# Reshaping a nanobody against a phage head closure protein

The nanobody covers a surface made mostly of beta strands, together with the tail of the chain, on a phage head closure protein from Bacillota. All structures and binding effects described here are computed, not measured.

Target sequence: MKAADFNRKVAFGTVESKQNPNNGSIKKTFVKQFSLWYAPKTRTLNQQYQIQGTPLDNTKVIVVRHNTAVEGIKVAQIDGMMYDIVQYSPDESNSIITYDFVTLKRRA

Starting nanobody: QVQLQESGGGLVQAGGSLRLSCAASGRTFSTYDMGWFRKAPGKEREFVAAIESDNNTTYYADSVKGRFAFSRDNAKNTVYLQMNSLKPEDTAVYYCVASNRIEYYLNLPSEYAYWGQGTQVTVSS

Folding the sequences together gives this model.
Amino acid sequence: MKAADFNRKVAFGTVESKQNPNNGSIKKTFVKQFSLWYAPKTRTLNQQYQIQGTPLDNTKVIVVRHNTAVEGIKVAQIDGMMYDIVQYSPDESNSIITYDFVTLKRRA
Amino acid sequence: QVQLQESGGGLVQAGGSLRLSCAASGRTFSTYDMGWFRKAPGKEREFVAAIESDNNTTYYADSVKGRFAFSRDNAKNTVYLQMNSLKPEDTAVYYCVASNRIEYYLNLPSEYAYWGQGTQVTVSS
């Protein structure tokens, strides 16, 4: 993969709830922790067929440069759209340039 | 889609205890925040408790805090509301609710799309 392929931005973060002491409301919000540049990953027809009807159905994969900060992150935002991170596939090799695969599922 | 069924309501004397259950159907139960609201005659629906899907953090209305305990069993797709030290003021129909929204107010009834049919709790003095 080339550096120019990583020209799209994804925000990674958490969902936090805060109770307002003045009125008692409890608001759940997305809190961005960091952003990375990503490249989209198109599944082959065979890969798409293999995930049909599994929990990975209706998901998409993005590629980021290896970054362990993504481990344990639950939510991502792309272009105002919110996604659950349902799979994180890091490349833990000793290669100089390594890529992580992040599988995203949009909530209904 | 999630369908909710409450059980465990009934008549109890003041100071007593009840445990409400809410069984949920659906493949992605673990991604839903769950909650309880109650409605007494002549009153609006009142927030009772919520439990978050990700970390099981619980929130309680001030009127029940310290007396009610909300818990979740993802293996059984069920949540429980343990109600202790019950008072006549706790008399209401209790509704189980669910949400898979990422951003919303947990204590507003208008935010929830999924509601059970309710179970009556009556606390006699």
């Amino acid at each position: 993969m080339k550096a120019a392929d990583f020209n799209r931005k994804v925000a990674f973060g958490t969902v936090e709830s805060k109770q307002n002491p003045n009125n008692g409301s409890i608001k759940k919000t997305f809190v961005k922790q960091f952003s990375l540049w990503y490249a989209p990953k198109t599944r082959t027809l065979n890969q798409q067929y293999q995930i049909q009807g599994t929990p990975l159905d209706n998901t998409k994969v993005i590629v980021v440069r290896h970054n362990t900060a993504v481990e344990g992150i639950k939510v991502a935002q792309i272009d105002g759209m919110m996604y659950d991170i349902v799979q994180y596939s890091p490349d833990e090799s000793n290669s100089i340039i390594t890529y992580d695969f992040v599988t995203l599922k949009r909530r209904a | 889609q999630v369908q909710l069924q409450e059980s465990g309501g009934g008549l109890v004397q003041a100071g007593g205890s009840l445990r409400l259950s809410c069984a949920a159907s659906g493949r992605t139960f673990s991604t839903y925040d769950m909650g309880w609201f109650r409605k007494a005659p002549g009153k609006e629906r009142e927030f009772v408790a919520a439990i978050e899907s990700d970390n099981n953090t619980t929130y309680y209305a001030d009127s029940v805090k310290g007396r009610f305990a909300f818990s979740r069993d993802n293996a059984k797709n069920t949540v429980y509301l343990q109600m202790n030290s019950l008072k006549p003021e706790d008399t209401a129909v209790y509704y189980c609710v669910a949400s898979n929204r990422i951003e919303y107010y947990l204590n507003l009834p208008s935010e929830y799309a999924y509601w059970g049919q309710g179970t009556q709790v009556t606390v006699s003095s």

Numbering runs sequentially along each chain, without an antibody scheme. Mutations are always in the binder, whose binding loops are CDR1, CDR2 and CDR3. Each mutant is built on the baseline, the best design so far, and compared with it.

## Glu103Leu/Tyr104Gln/Asn107Val

Problem: In CDR3, Glu103 hydrogen-bonds to the backbone of target Phe30, Tyr104 pairs backbones with target Lys28, and Asn107 bonds to the backbone of target Gly24 and Ile26. Does replacing all three make the binder less sticky?

Solution: Yes, it is predicted to be far less sticky. No reliable pose emerges, so lost side-chain hydrogen bonds are only a possible cause.

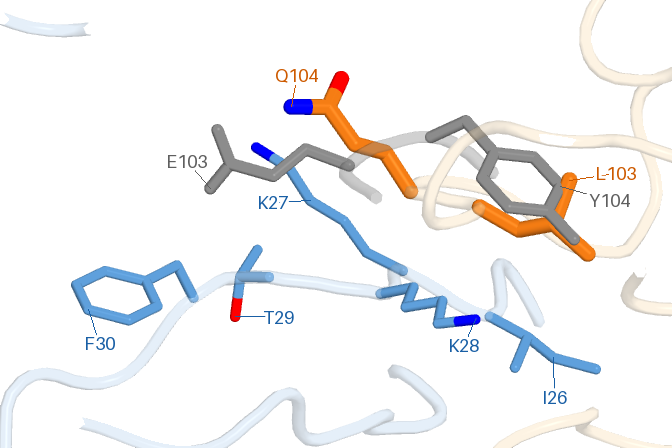
Tyr104Gln and Glu103Leu are overlaid on the baseline pose beside target Ile26 to Phe30, with old side chains gray, new ones orange and target residues blue. The close-ups each come from a single predicted structure, whose polar contacts are dashed; some don't hold up in repeat predictions, and the text doesn't count them.

## Arg101Gln/Asn107Phe

Problem: Arg101 in CDR3 only grazes the target, while Asn107 both hydrogen-bonds and rests against target Ser25 and Ile26. Is this mutant better, worse or the same?

Solution: Predicted binding is worse, and the binder cannot be placed with confidence. Phenylalanine, like valine, lacks the amide of Asn107, which may explain the decline.

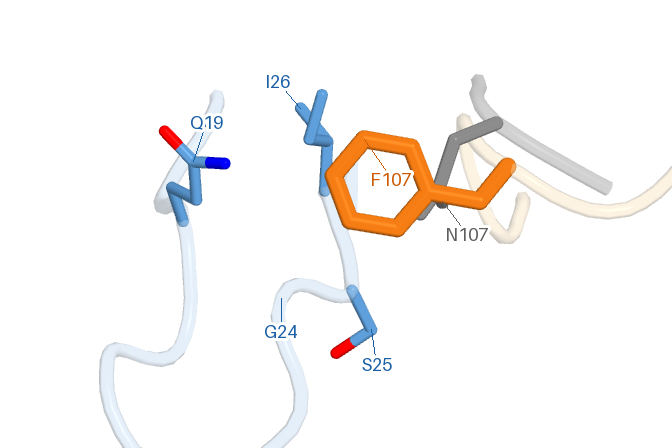
Asn107Phe is overlaid on the baseline pose near target Gln19, Gly24, Ser25 and Ile26.

## Asp33Ser/Arg101His/Tyr104Phe

Problem: Target Lys28 forms a salt bridge with Asp33 in CDR1, brushes Arg101 and lies against Tyr104. Mutating these three binder residues would impair recognition. True?

Solution: True, modelled recognition suffers greatly. There is no trustworthy pose, but removing an acidic partner of the lysine is a plausible cause.

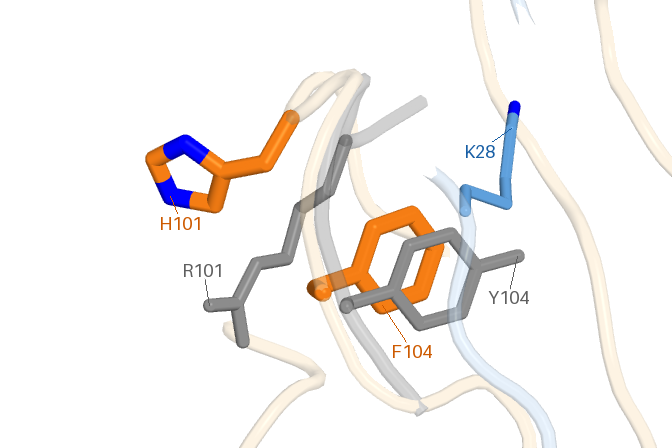
Tyr104Phe and Arg101His are shown with target Lys28.

## Asn100Gly/Tyr104Leu/Tyr105Ser

Problem: In CDR3, Asn100 has a backbone hydrogen bond to target Arg107, Tyr104 pairs with target Lys28, and Tyr105 covers target Ser25 and Lys27. Do smaller residues make the binder less sticky?

Solution: No, it is predicted to be about equally sticky, and the baseline stays. Leu104 keeps the backbone bond and packing, while Gly100 and Ser105 make little contact. Either those side chains contribute little, or new packing elsewhere on target Lys28 and Tyr83 compensates.

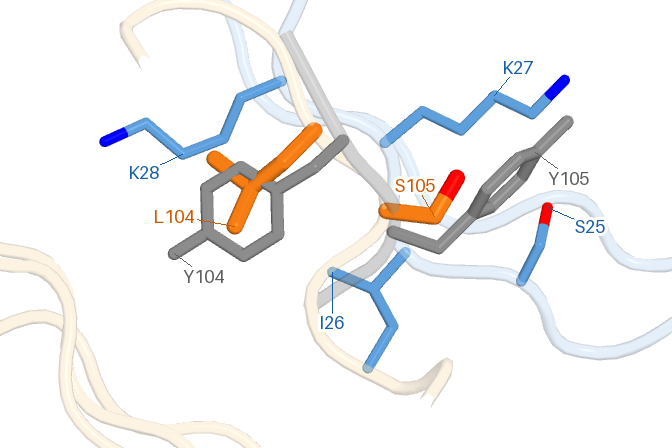
Tyr104Leu and Tyr105Ser are shown beside target Ser25 to Lys28.

## Glu52Asp/Asp54Glu

Problem: In CDR2, Glu52 hydrogen-bonds to target Ser17, and Asp54 has no steady contact. Is swapping the two acids better, worse or the same?

Solution: Predicted binding is better, and this mutant becomes the baseline. Asp52 keeps its bond and adds a salt bridge to target Lys28. Glu54 bridges to target Lys28 and Arg107 and leans on target Val15, while binder Tyr59 gains hydrogen bonds to target Ser17. Net charge is unchanged, so the gain probably comes from better placement of the acids.

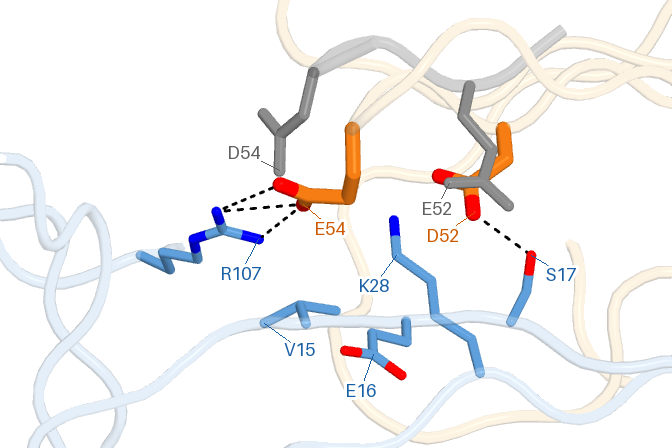
Asp54Glu and Glu52Asp are shown with target Val15, Glu16, Ser17, Lys28 and Arg107.

## Glu54Arg/Tyr105Arg/Leu106Tyr

Problem: Glu54 bridges target Lys28 and Arg107, Tyr105 covers target Ser25 and Lys27, and Leu106 pairs backbones with target Ile26. These mutations would impair recognition. True?

Solution: True, recognition is predicted to weaken. The binder adopts a different pose, with Arg54 bridging to target Glu16 and Tyr106 lacking the backbone bond. The reversed charge may drive CDR2 away from its basic partners.

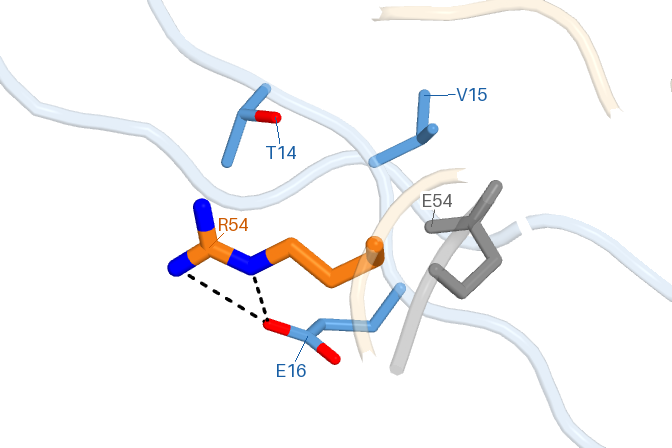
Glu54Arg is shown near target Thr14, Val15 and Glu16, with the old binder overlaid on the new pose.

## Tyr59Glu/Arg101Lys/Tyr105Phe

Problem: Tyr59 in CDR2 hydrogen-bonds to target Ser17 and lies against target Gln19 and Ile26. Arg101 skims target Lys28, and Tyr105 covers target Ser25 and Lys27. Is this mutant less sticky?

Solution: Yes, much less so in the prediction. Phe105 packs as before and Lys101 stays peripheral, but positions 59 and 52 both lose their bonds to target Ser17, and Glu54 nears the like-charged target Asp84. Disruption around CDR2 seems the likeliest cause.

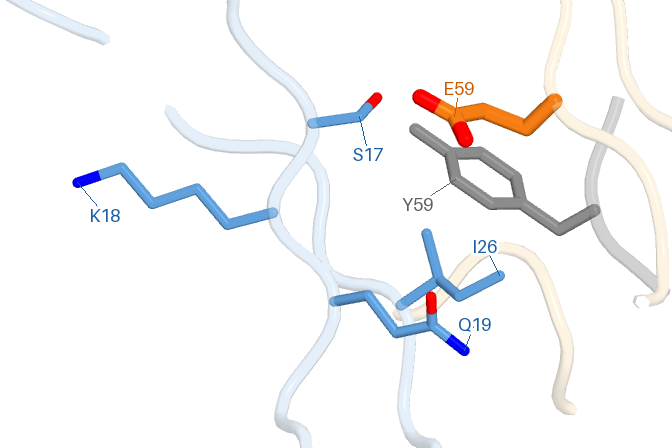
Tyr59Glu is shown with target Ser17, Lys18, Gln19 and Ile26.

## Tyr104Asp/Tyr105Phe

Problem: Tyr104 pairs with and rests on target Lys28, while Tyr105 lies over target Ser25 and Lys27. Is this mutant better, worse or the same?

Solution: It is computed to be far worse, with no dependable pose. Leucine was tolerated at 104, so aspartate's charge or its poor fit to strand geometry may matter more than the missing ring.

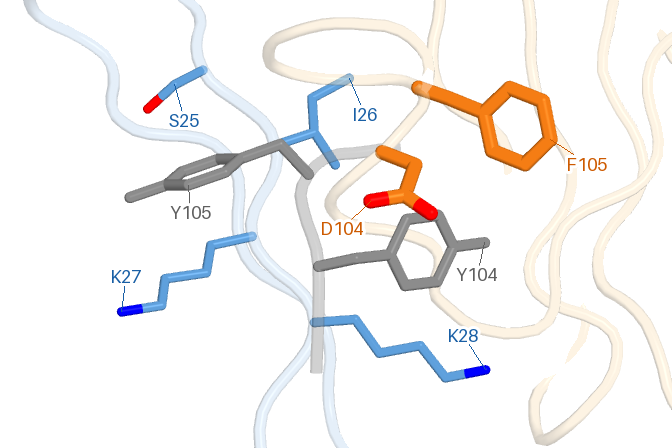
Tyr105Phe and Tyr104Asp are overlaid on the baseline pose beside target Ser25 to Lys28.

## Asp33Glu/Ile102Leu/Leu106Thr

Problem: Asp33 bridges to target Lys28, Ile102 in CDR3 touches target Val15, Met82 and Arg107, and Leu106 pairs with and presses against target Ile26. These mutations would impair recognition. True?

Solution: True, the predicted loss is large. Glu33 keeps the bridge and Leu102 gains a backbone bond to target Lys28, but the pose shifts. Thr106 hardly reaches target Ile26, framework Phe47 leaves it, and Tyr59 loses its hydrogen bonds. A loosened hold around that isoleucine may be responsible.

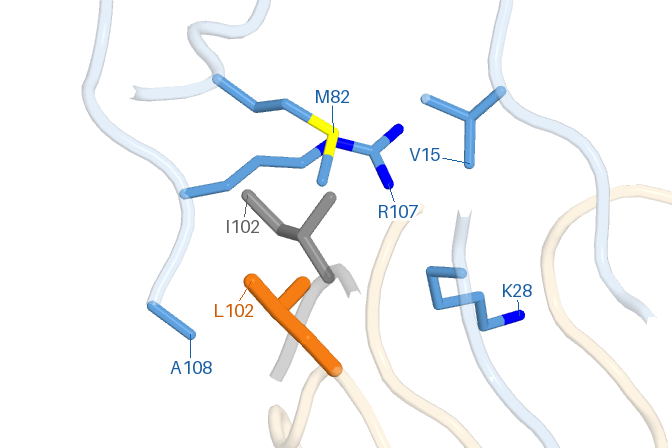
Ile102Leu is shown with target Val15, Lys28, Met82, Arg107 and Ala108.

## Asn100Glu/Ile102Phe

Problem: In this baseline, Asn100 bonds to the backbone of target Ala108, and Ile102 sits on target Val15, Met82 and Arg107. Does the binder become less sticky?

Solution: No, it is predicted to become stickier, and both mutations enter the baseline. Glu100 makes a backbone hydrogen bond to target Arg107. Phe102 keeps the old contacts and adds target Val75, Tyr83 and Asp84. The ring probably fills this partly hydrophobic patch better, though neither mutation is tested alone.

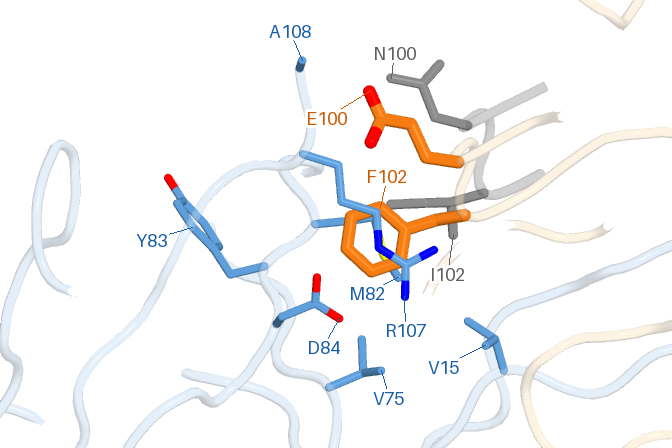
Ile102Phe and Asn100Glu are shown with target Val15, Val75, Met82, Tyr83, Asp84 and Arg107.

## Tyr59Leu/Glu100Trp/Arg101Tyr

Problem: Tyr59 bonds to target Ser17 and Glu100 to target Arg107, while Arg101 makes only glancing contact. Are more hydrophobic residues better, worse or the same?

Solution: They are predicted to be far worse, and no convincing pose is found. Leucine cannot supply tyrosine's hydrogen bonds, although the two bulky CDR3 rings could also be at fault.

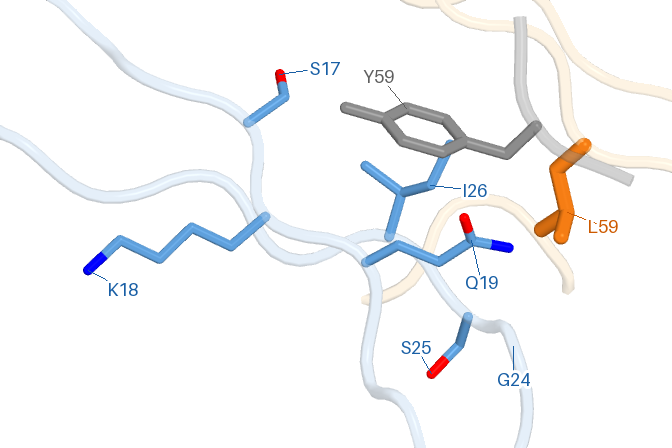
Tyr59Leu is shown with target Ser17 to Gln19 and Gly24 to Ile26.

## Glu54Gln/Phe102Arg

Problem: Glu54 bridges target Lys28 and Arg107, and Phe102 occupies the patch around target Met82. These mutations would impair recognition. True?

Solution: True, computed recognition falls sharply. Gln54 makes no salt bridges, while Arg102 covers less of the patch and puts a positive charge beside target Arg107. Lost attraction, poorer packing and repulsion probably add up.

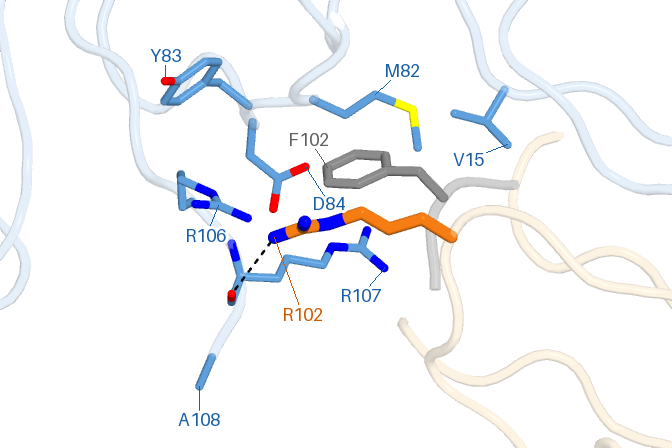
Phe102Arg is shown with target Val15, Met82 to Asp84 and Arg106 to Ala108.

## Glu54Asp/Tyr59Met

Problem: Glu54 reaches target Val15, Lys28 and Arg107, and Tyr59 bonds to both backbone and side chain of target Ser17. Is this mutant less sticky?

Solution: Yes, it is expected to be far less sticky. Asp54 keeps its bridges, but Asp52 loses its own to target Lys28, and Met59 packs without hydrogen bonding. This suggests that packing cannot replace the polar network.

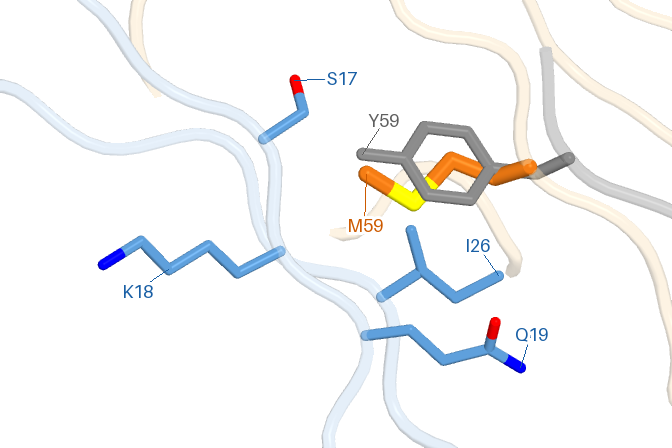
Tyr59Met is shown with target Ser17, Lys18, Gln19 and Ile26.

## Phe102Tyr/Tyr104Asp

Problem: Phe102 nestles against target Val15, Val75 and Met82, and Tyr104 lies along target Lys28. Is this mutant better, worse or the same?

Solution: Modelled binding is far worse. Tyr102 contacts only target Arg107 and Ala108. Asp104 keeps the backbone bond without the packing, and Asp52 loses its salt bridge as Glu103 gains one. The patch may disfavor a hydroxyl, but aspartate at 104 also appears in an earlier poor mutant.

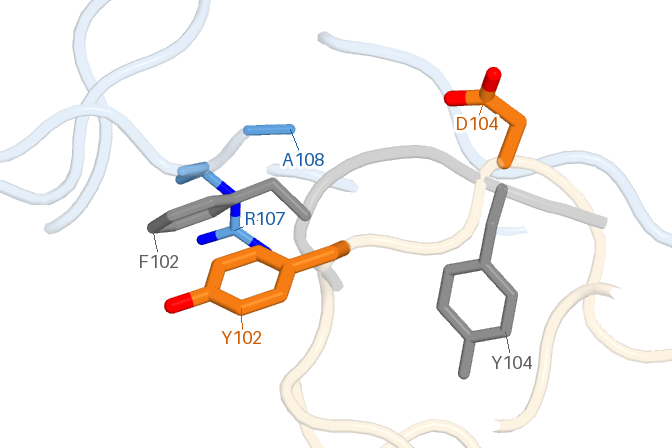
Phe102Tyr and Tyr104Asp are shown with target Arg107 and Ala108, the old binder overlaid on the new pose.

## Glu100Asn/Tyr104Phe/Tyr105Val

Problem: Glu100 bonds to target Arg107, Tyr104 pairs with target Lys28, and Tyr105 covers target Ser25 and Lys27. These mutations would impair recognition. True?

Solution: Not true; predicted recognition improves, making this the baseline. The restored Asn100 rests on target Arg107, Phe104 keeps the backbone bond, and Val105 makes only faint contact. These contacts do not explain the gain, though valine's preference for strand geometry might help.

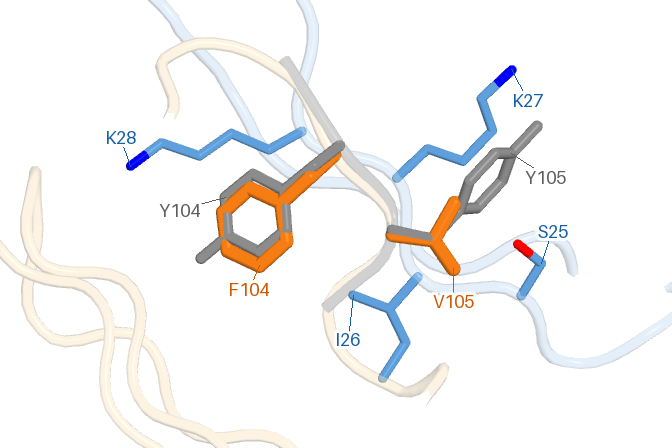
Tyr104Phe and Tyr105Val are shown beside target Ser25 to Lys28.

## Ser53Glu/Glu103His

Problem: Ser53 in CDR2 grazes target Lys28, while Glu103 touches target Thr29 and Met82 and bonds to target Phe30. Does the binder become less sticky?

Solution: Yes, far less sticky by prediction. His103 preserves those contacts, and Glu53 bridges to target Lys28, but Glu54 loses that bridge. The acids may compete for one lysine, although the contacts hardly account for so large a drop.

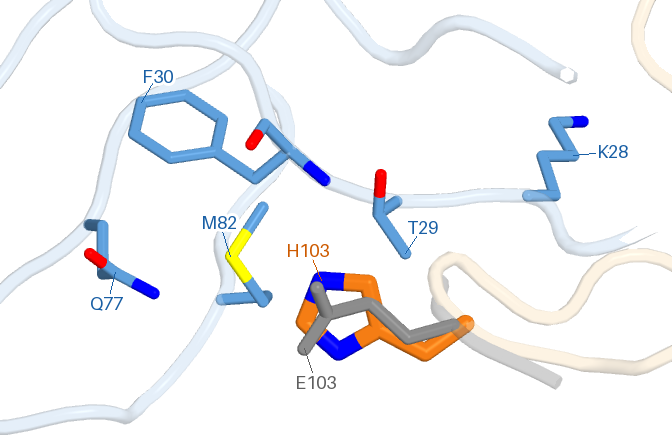
Glu103His is shown with target Lys28, Thr29, Phe30, Gln77 and Met82.

## Ser53Pro/Val105Ile/Asn107Gly

Problem: Ser53 and Val105 scarcely meet the target, whereas Asn107 bonds to the backbone of target Gly24 and Ile26. Is this mutant better, worse or the same?

Solution: It is predicted to be far worse, without a credible pose. Losing the Asn107 amide is again a suspect, and proline could also distort CDR2.

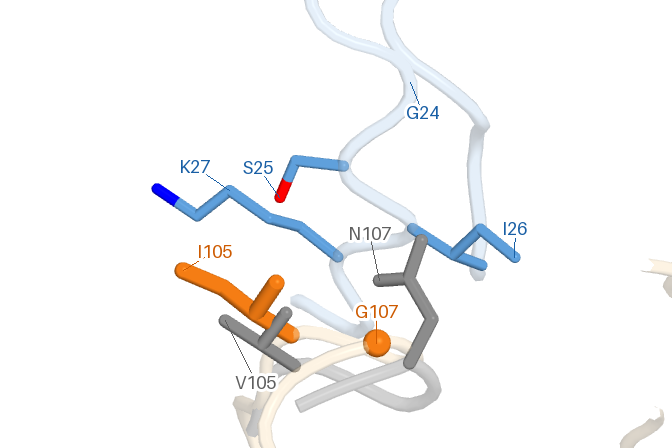
Asn107Gly and Val105Ile are overlaid on the baseline pose beside target Gly24 to Lys27.

## What this target wants from a binder

The best design carries Glu52Asp/Asp54Glu/Ile102Phe/Tyr104Phe/Tyr105Val. It is predicted to bind far better than the starting nanobody, with a confidently modelled interface.

Final sequence: QVQLQESGGGLVQAGGSLRLSCAASGRTFSTYDMGWFRKAPGKEREFVAAIDSENNTTYYADSVKGRFAFSRDNAKNTVYLQMNSLKPEDTAVYYCVASNRFEFVLNLPSEYAYWGQGTQVTVSS

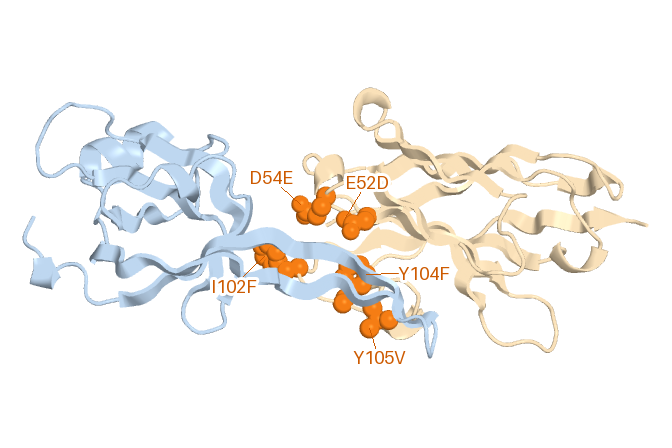
The final complex is shown with the target pale blue, the binder pale orange and side chains that differ from the start as orange spheres.

Because mutations always come in groups, preferences at single positions are inferences. The predictions favor well-placed acids around target Lys28: Asp33, Asp52 and Glu54, the last also reaching target Arg107. They favor Tyr59 for hydrogen bonding to target Ser17, and the nonpolar ring of Phe102 on the patch formed by target Val15, Val75 and Met82.

They also favor a CDR3 that runs along the target strand from Gly24 to Phe30. A hydrophobic or aromatic residue at 104 and Leu106 supply the backbone pairing, Glu103 and Asn107 add hydrogen bonds at either end, and framework Phe47 helps cover target Ile26. Position 105 can be small.

Mutants fare poorly in the predictions when they remove or crowd the acids, put a positive charge near target Arg107, make 102 polar, place aspartate at 104, or give up Tyr59, Leu106 or Asn107.